Client: The target is the fumarate reductase/succinate dehydrogenase flavoprotein-like C-terminal domain-containing protein from Thermodesulfobacteriota.

Target sequence: MNLKQVKAEKHRIYAPVKRSQGVEWKELECGIAKVMQDYCGDTKTEELMKIGLQYLAEIKTGEADTLYARNPHELMRALEALDILTCAEMVIHACRARKAGNRWLFFERLDYPEDDPPAWRKWITVKQIGDRVVTGDLALDFYGSLPDNYAAHNK

Starting minibinder: SRFLRVHDELMRELERAERERLPITVDEAERAMRRLYDAAVGGVSPRTARRLQPLVDASATSVRRRPEPESVRKTLALLARRMVREVL

Co-folded model of the target and the binder:
Amino acid sequence: MNLKQVKAEKHRIYAPVKRSQGVEWKELECGIAKVMQDYCGDTKTEELMKIGLQYLAEIKTGEADTLYARNPHELMRALEALDILTCAEMVIHACRARKAGNRWLFFERLDYPEDDPPAWRKWITVKQIGDRVVTGDLALDFYGSLPDNYAAHNK
Amino acid sequence: SRFLRVHDELMRELERAERERLPITVDEAERAMRRLYDAAVGGVSPRTARRLQPLVDASATSVRRRPEPESVRKTLALLARRMVREVL
């Protein structure tokens, strides 16, 4: 990390203490939680999750820029709330990538109603590249098949 | 209120359809979405009305993509639940 990057990051991190009022960290977290409950709950559709992403983007560009903190504790909570916002976006992208349901994990896609099909017994990976979120797959093969793994553990 | 009355009527219709395995067509679902929207929009702020429109549009798209009766019923129930949270 060079000096220019350090200076820019310090400015970003300390911006909330330079404001005298705005959105508090609790308000930001509550807004994020409400979006996730309403648009990425147990029962999902692609259309609702896209609305969820739109609302998270509005929070990022509108409310997050007005975040303020009165002391170091509130500053840490404010920065954590920004991280939660990023995680929420990644969670929605991961859910959109999984095009099947699993009732045991309380994951229902109305647009992909098949329950736990073999093709979807895999990890969904999520990466942030710049401002973009990219998803991929990872096989569950490091433990072998579920029947083989279950038999090995119950001897 | 008019929205709550329309909402409650719709929920009773959806429960009956589920119990009796009665199909709900895409056209019937879209009309129900319109009734919910019309009942809500007159009693909410312009900001809330703007939030309701994409929700209704997304639900209409969902039922057109998955026209199976059970999927249509579940999509309507989901929309009604989301609208209560936005209106109240």

All structures and binding effects here are computed, and none has been measured experimentally.

What does R66D do in the first trial?

Consultant: It is predicted to weaken binding greatly. The binder's Arg66 sits in a loop and rests against the target's Asp111 and Pro113. With aspartate, no reliable bound arrangement emerges. The shorter side chain probably loses that packing while bringing a negative charge toward Asp111. The starting sequence remains the working design.

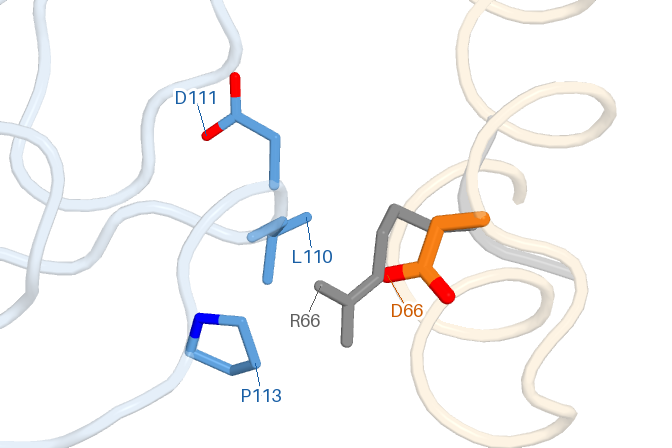
R66D laid onto the earlier pose, with the old side chain gray, the new one orange, and target Leu110, Asp111 and Pro113 blue. Dashes in these pictures mark polar contacts in a single prediction; the text counts only contacts that most of the models share.

Client: What about A77E with L79A?

Consultant: The pair is computed to be highly favorable and enters the working design. Neither position, both in binder helix 4, touches the target consistently before or after, but neighboring Leu78 gains contact with the target's Thr43. The helix may settle differently, though the contacts explain little and neither replacement can be credited alone.

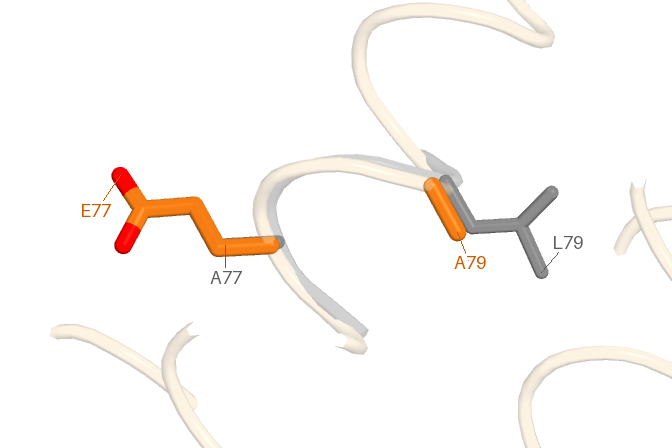
A77E and L79A, with no target residue near enough to be drawn.

Client: How does R65K fare?

Consultant: Predicted binding is about unchanged, so Arg65 stays. Lysine at this helix 3 position keeps the salt bridge to the target's Glu47 and also lies against it. Either positive side chain seems to serve.

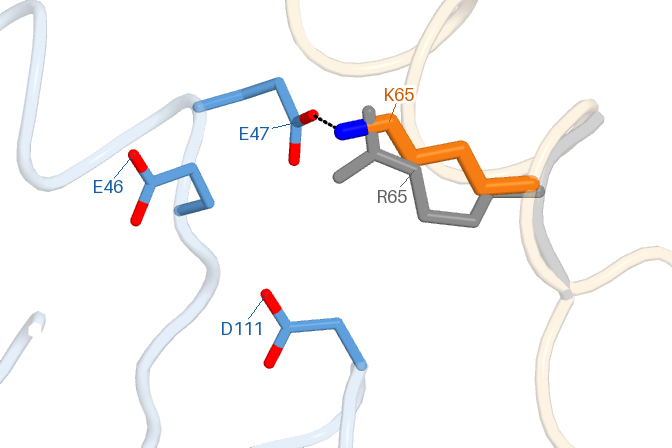
R65K with target Glu46, Glu47 and Asp111.

Client: And S62T together with T75V?

Consultant: That variant is a much poorer predicted binder and is set aside. In the working design, Ser62 on helix 3 hydrogen-bonds to the target's Glu47, while Thr75 on helix 4 just grazes the target's Leu110. The variant cannot be placed with confidence. An added methyl at 62 might disturb the hydrogen bond, or the lost hydroxyl at 75 might matter.

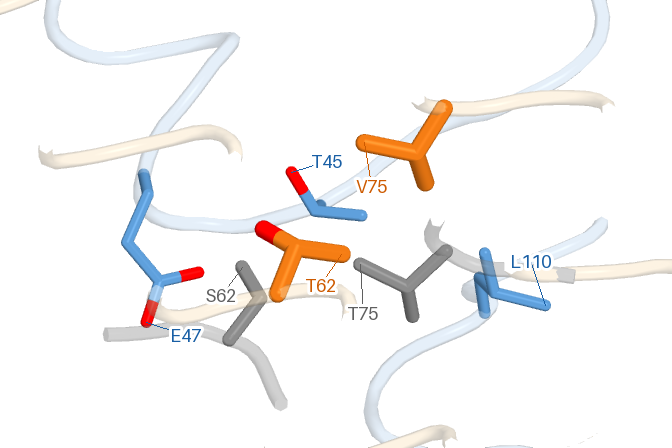
S62T and T75V with target Thr45, Glu47 and Leu110.

Client: What happens with R51L?

Consultant: It is computed to be strongly unfavorable, so Arg51 is retained. This helix 3 arginine lies against the target's Tyr55, and with leucine the binder's placement becomes uncertain. Arginine's long chain and flat, charged tip suit an aromatic ring, and leucine may lack the reach or polarity to substitute.

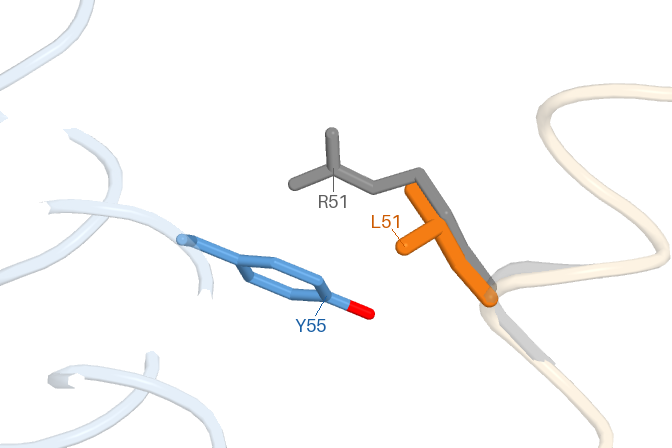
R51L laid onto the earlier pose, with target Tyr55.

Client: What does the trial of A79M show?

Consultant: Methionine is predicted to weaken binding sharply, and Ala79 stays. Neither residue makes a lasting target contact from helix 4, but the binder's Leu55 loses its packing against the target's Tyr39. An indirect shift of the helices is possible, though the contacts leave the cause unclear.

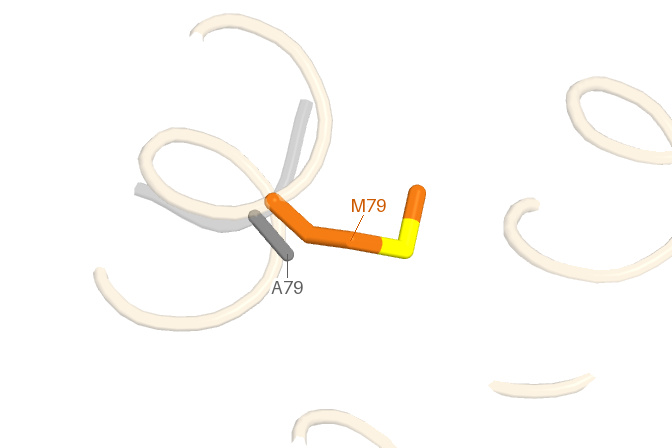
A79M, with no target residue close enough to appear.

Client: And R82I?

Consultant: This gives a better predicted binder and is carried forward. Arg82, in helix 4, lies against the target's Asp38 and hydrogen-bonds to its backbone. Isoleucine gives up that bond but packs against Asp38, Tyr39 and Leu48, which suggests that a branched hydrophobic side chain suits this partly nonpolar patch. Elsewhere, binder Leu55 loses contact with target Tyr39. Binder Arg85 loses a hydrogen bond to target Gln37, but also a potentially repulsive approach to target Lys34.

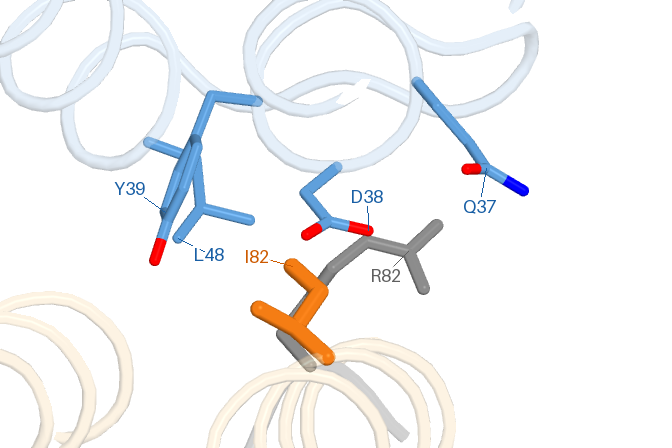
R82I with target Gln37, Asp38, Tyr39 and Leu48.

Client: How does A58N with I82Y compare?

Consultant: The combination is computed to be very unfavorable and is dropped. Binder Ala58, in helix 3, sits against the target's Glu47, and Ile82 occupies the patch by Tyr39 and Leu48. With both enlarged, there is no dependable model of the complex. Crowding at either site could be responsible.

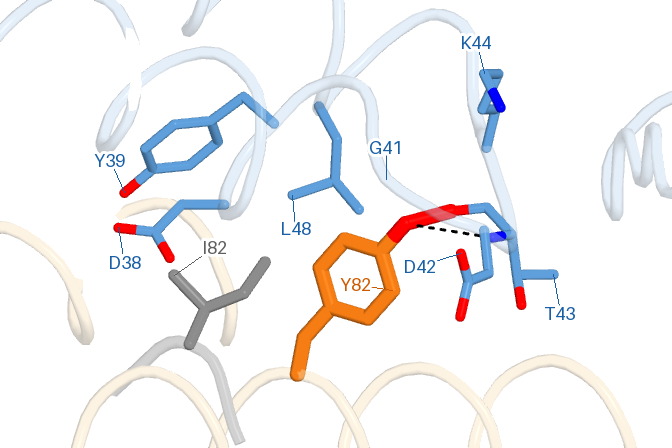
I82Y with nearby target residues, including Asp38, Tyr39, Thr43 and Leu48.

Client: What about S62R plus E86R?

Consultant: Together they are predicted to weaken binding severely, so neither is kept. In the working design, Ser62 now only brushes the target's Thr45 and Glu47. Binder Glu86, in helix 4, is near the like-charged target Asp38 but hydrogen-bonds to Tyr39. Although arginines might seem suited to these acidic neighbors, the variant has no convincing docked position. Bulk at 62 or loss of the bond from 86 may outweigh any attraction.

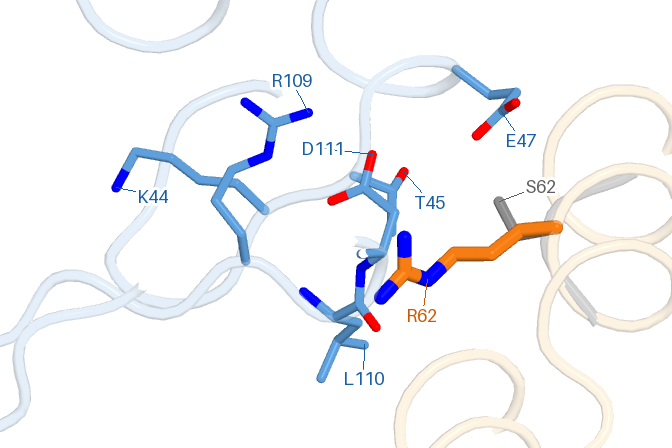
S62R laid onto the earlier pose, with target residues including Thr45, Glu47 and Asp111.

Client: What comes of pairing T61V with A79M?

Consultant: The pair is computed to be roughly neutral, and the working design stands. Valine at 61 in helix 3 meets the target's Glu47 as threonine does. Met79 still has no stable target contact, and binder Pro54 loses touch with target Ile51. The earlier penalty for A79M therefore seems to depend on context: Val61 or Ile82 might offset it.

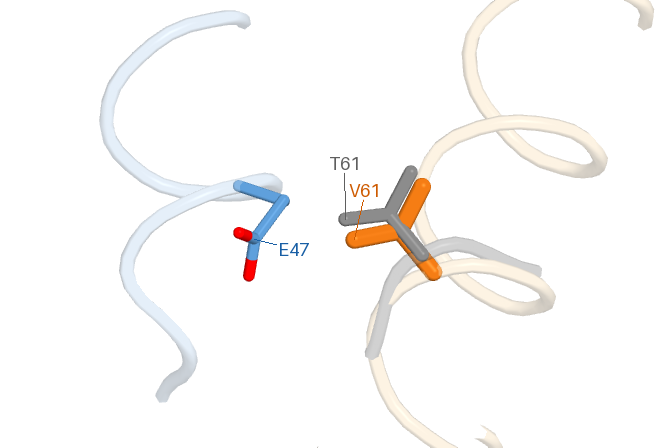
T61V with target Glu47.

Client: How does R85K do?

Consultant: It is about as good a predicted binder, and Arg85 remains. Both side chains form a salt bridge from helix 4 to the target's Asp38, so the charge appears to matter more than the shape carrying it.

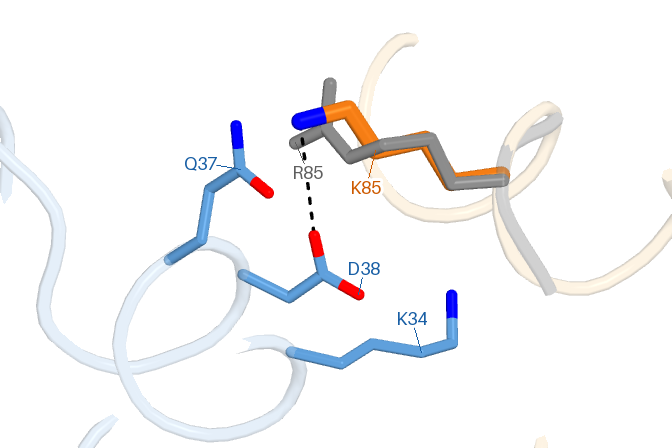
R85K with target Lys34, Gln37 and Asp38.

Client: And R85I at the same position?

Consultant: That replacement is computed to be highly unfavorable and is not adopted. The salt bridge to the target's Asp38 disappears, and a backbone hydrogen bond to its Lys34 appears instead. Taken with the lysine result, this points to a need for positive charge at 85.

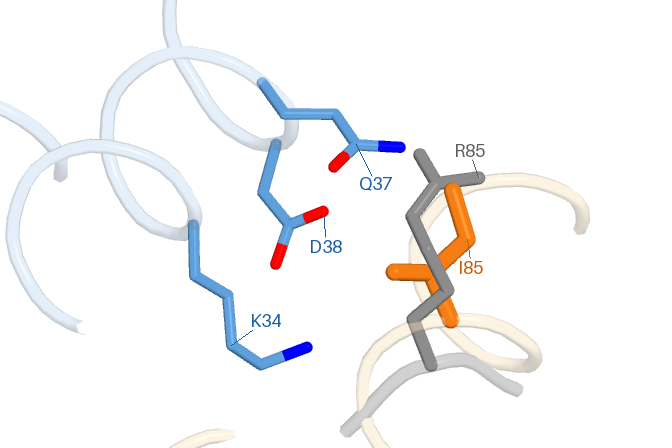
R85I with target Lys34, Gln37 and Asp38.

Client: What is the outcome for L55W with T61Y?

Consultant: A far poorer predicted binder results, leaving the working design as it is. On binder helix 3, Leu55 lightly touches the target's Leu48 and Ile51, and Thr61 rests on its Glu47. With two large aromatic rings, no well-defined binding mode is found. There may be too little room for one or both.

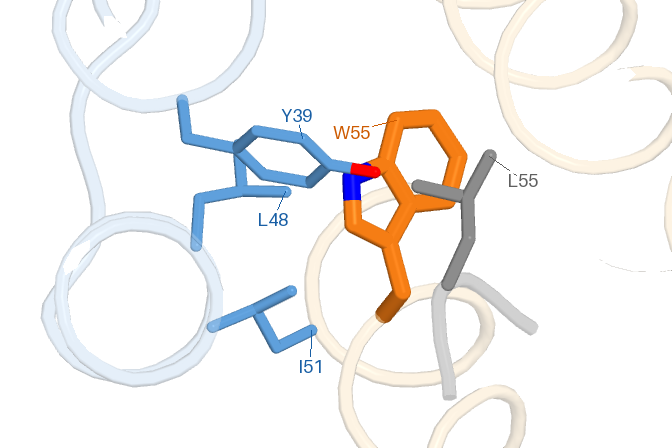
L55W with target Tyr39, Leu48 and Ile51.

Client: What about R51Q and T61L?

Consultant: They are predicted to weaken binding and are left out. Binder Gln51 has a backbone hydrogen bond with the target's Tyr55 in place of arginine's packing. Leu61 still meets target Glu47, while binder Pro54 loses contact with target Ile51. Losing the arginine is a plausible cause, given R51L, but this trial does not separate the two replacements.

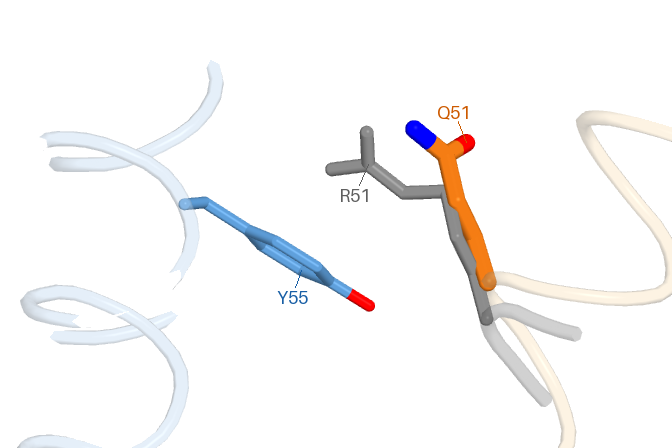
R51Q with target Tyr55.

Client: How does R66D fare alongside I82R?

Consultant: This pair is computed to be strongly unfavorable and is discarded. It removes both the arginine lying against the target's Asp111 and Pro113 and the isoleucine against its Asp38, Tyr39 and Leu48, and no trustworthy pose remains. That agrees with the single replacements, which favor Arg66 and Ile82.

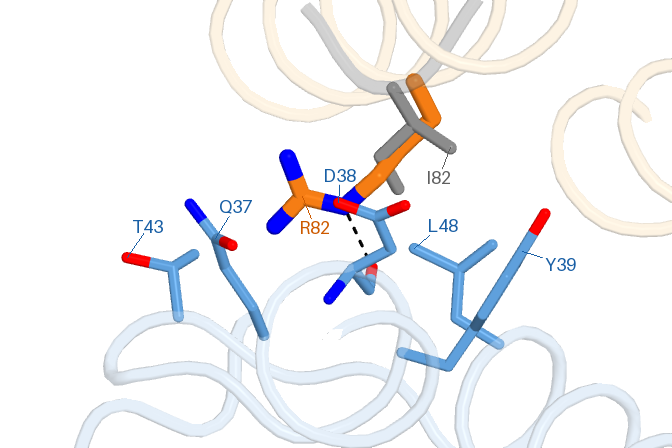
I82R with target residues including Asp38, Tyr39 and Leu48.

Client: And L55F with L78I?

Consultant: The variant is a much poorer predicted binder, so both leucines stay. Binder Phe55 packs against the target's Tyr39 and Leu48, where leucine only skims Leu48 and Ile51, and binder Arg51 gains a backbone hydrogen bond with target Tyr55. However, binder position 78 keeps target Thr43 and loses Leu48. The binder's Ile82 also loses Leu48, and its Pro54 loses Ile51. The new ring or the altered branching may disrupt the packing around Leu48.

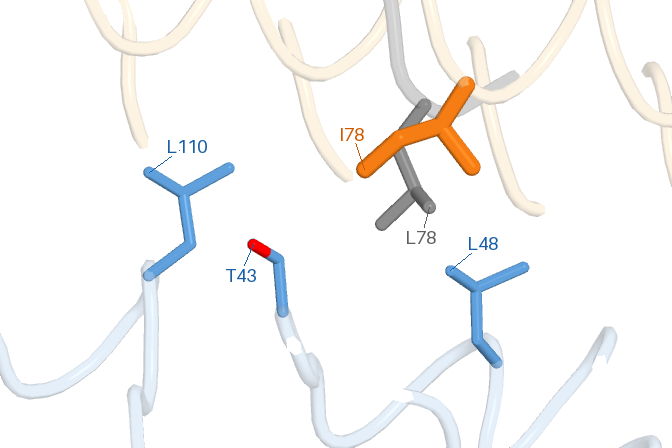
L78I with target Thr43, Leu48 and Leu110.

Client: What does T61N with I82Y do?

Consultant: It is predicted to weaken binding greatly, and the working design is unchanged. Binder Thr61 ordinarily meets target Glu47, and Ile82 meets target Asp38, Tyr39 and Leu48, but the variant's placement is too uncertain to assign contacts. Both trials containing Tyr82 fare badly, which suggests the ring fits poorly, although neither tests it alone.

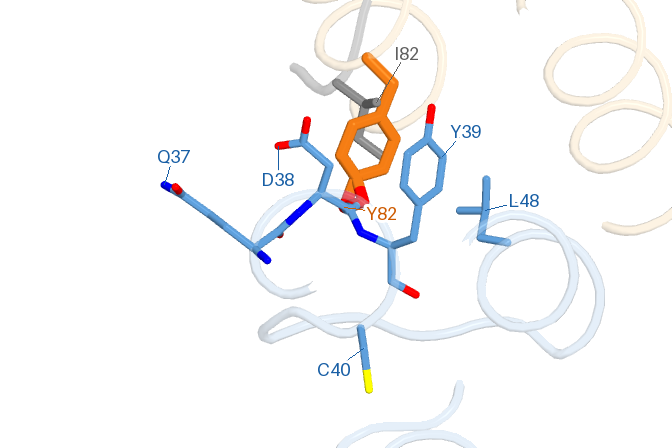
I82Y with target residues including Gln37, Asp38, Tyr39 and Leu48.

Client: Which design is best overall?

Consultant: The one carrying A77E, L79A and R82I. It is a far better predicted binder than the start, and its interface is modeled with confidence.

Its sequence: SRFLRVHDELMRELERAERERLPITVDEAERAMRRLYDAAVGGVSPRTARRLQPLVDASATSVRRRPEPESVRKTLELAARIMVREVL

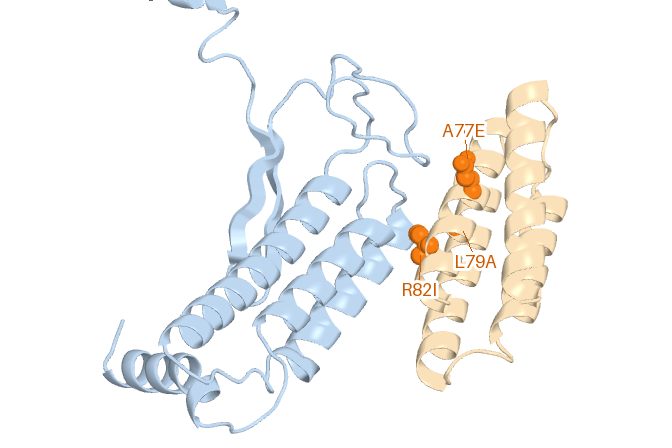
The whole final complex, with the target pale blue, the binder pale orange and the side chains that differ from the start as orange spheres.

Client: What does this target want from a binder?

Consultant: The predictions favor aliphatic packing around the target's Leu48, supplied by binder Leu78 and Ile82, with positive side chains meeting the surrounding acids. Binder positions 65 and 85 pair with target Glu47 and Asp38, respectively, and each accepts arginine or lysine. Binder Lys74 pairs with target Glu108, though no trial varies it. Arginine is favored at 51, against target Tyr55, and at 66, against target Asp111 and Pro113.

The favored design also keeps small residues at 58, 61 and 62 near target Glu47, and Glu86 bonded to target Tyr39. Glu77 and Ala79 are favored as a pair despite lacking steady target contacts.

The predictions argue against aspartate at 66, leucine at 51 and removing the charge at 85, while methionine at 79 is risky depending on context. Aromatic rings at 55, 61 or 82 and arginines at 62 and 86 also look unpromising, though that evidence comes only from paired replacements.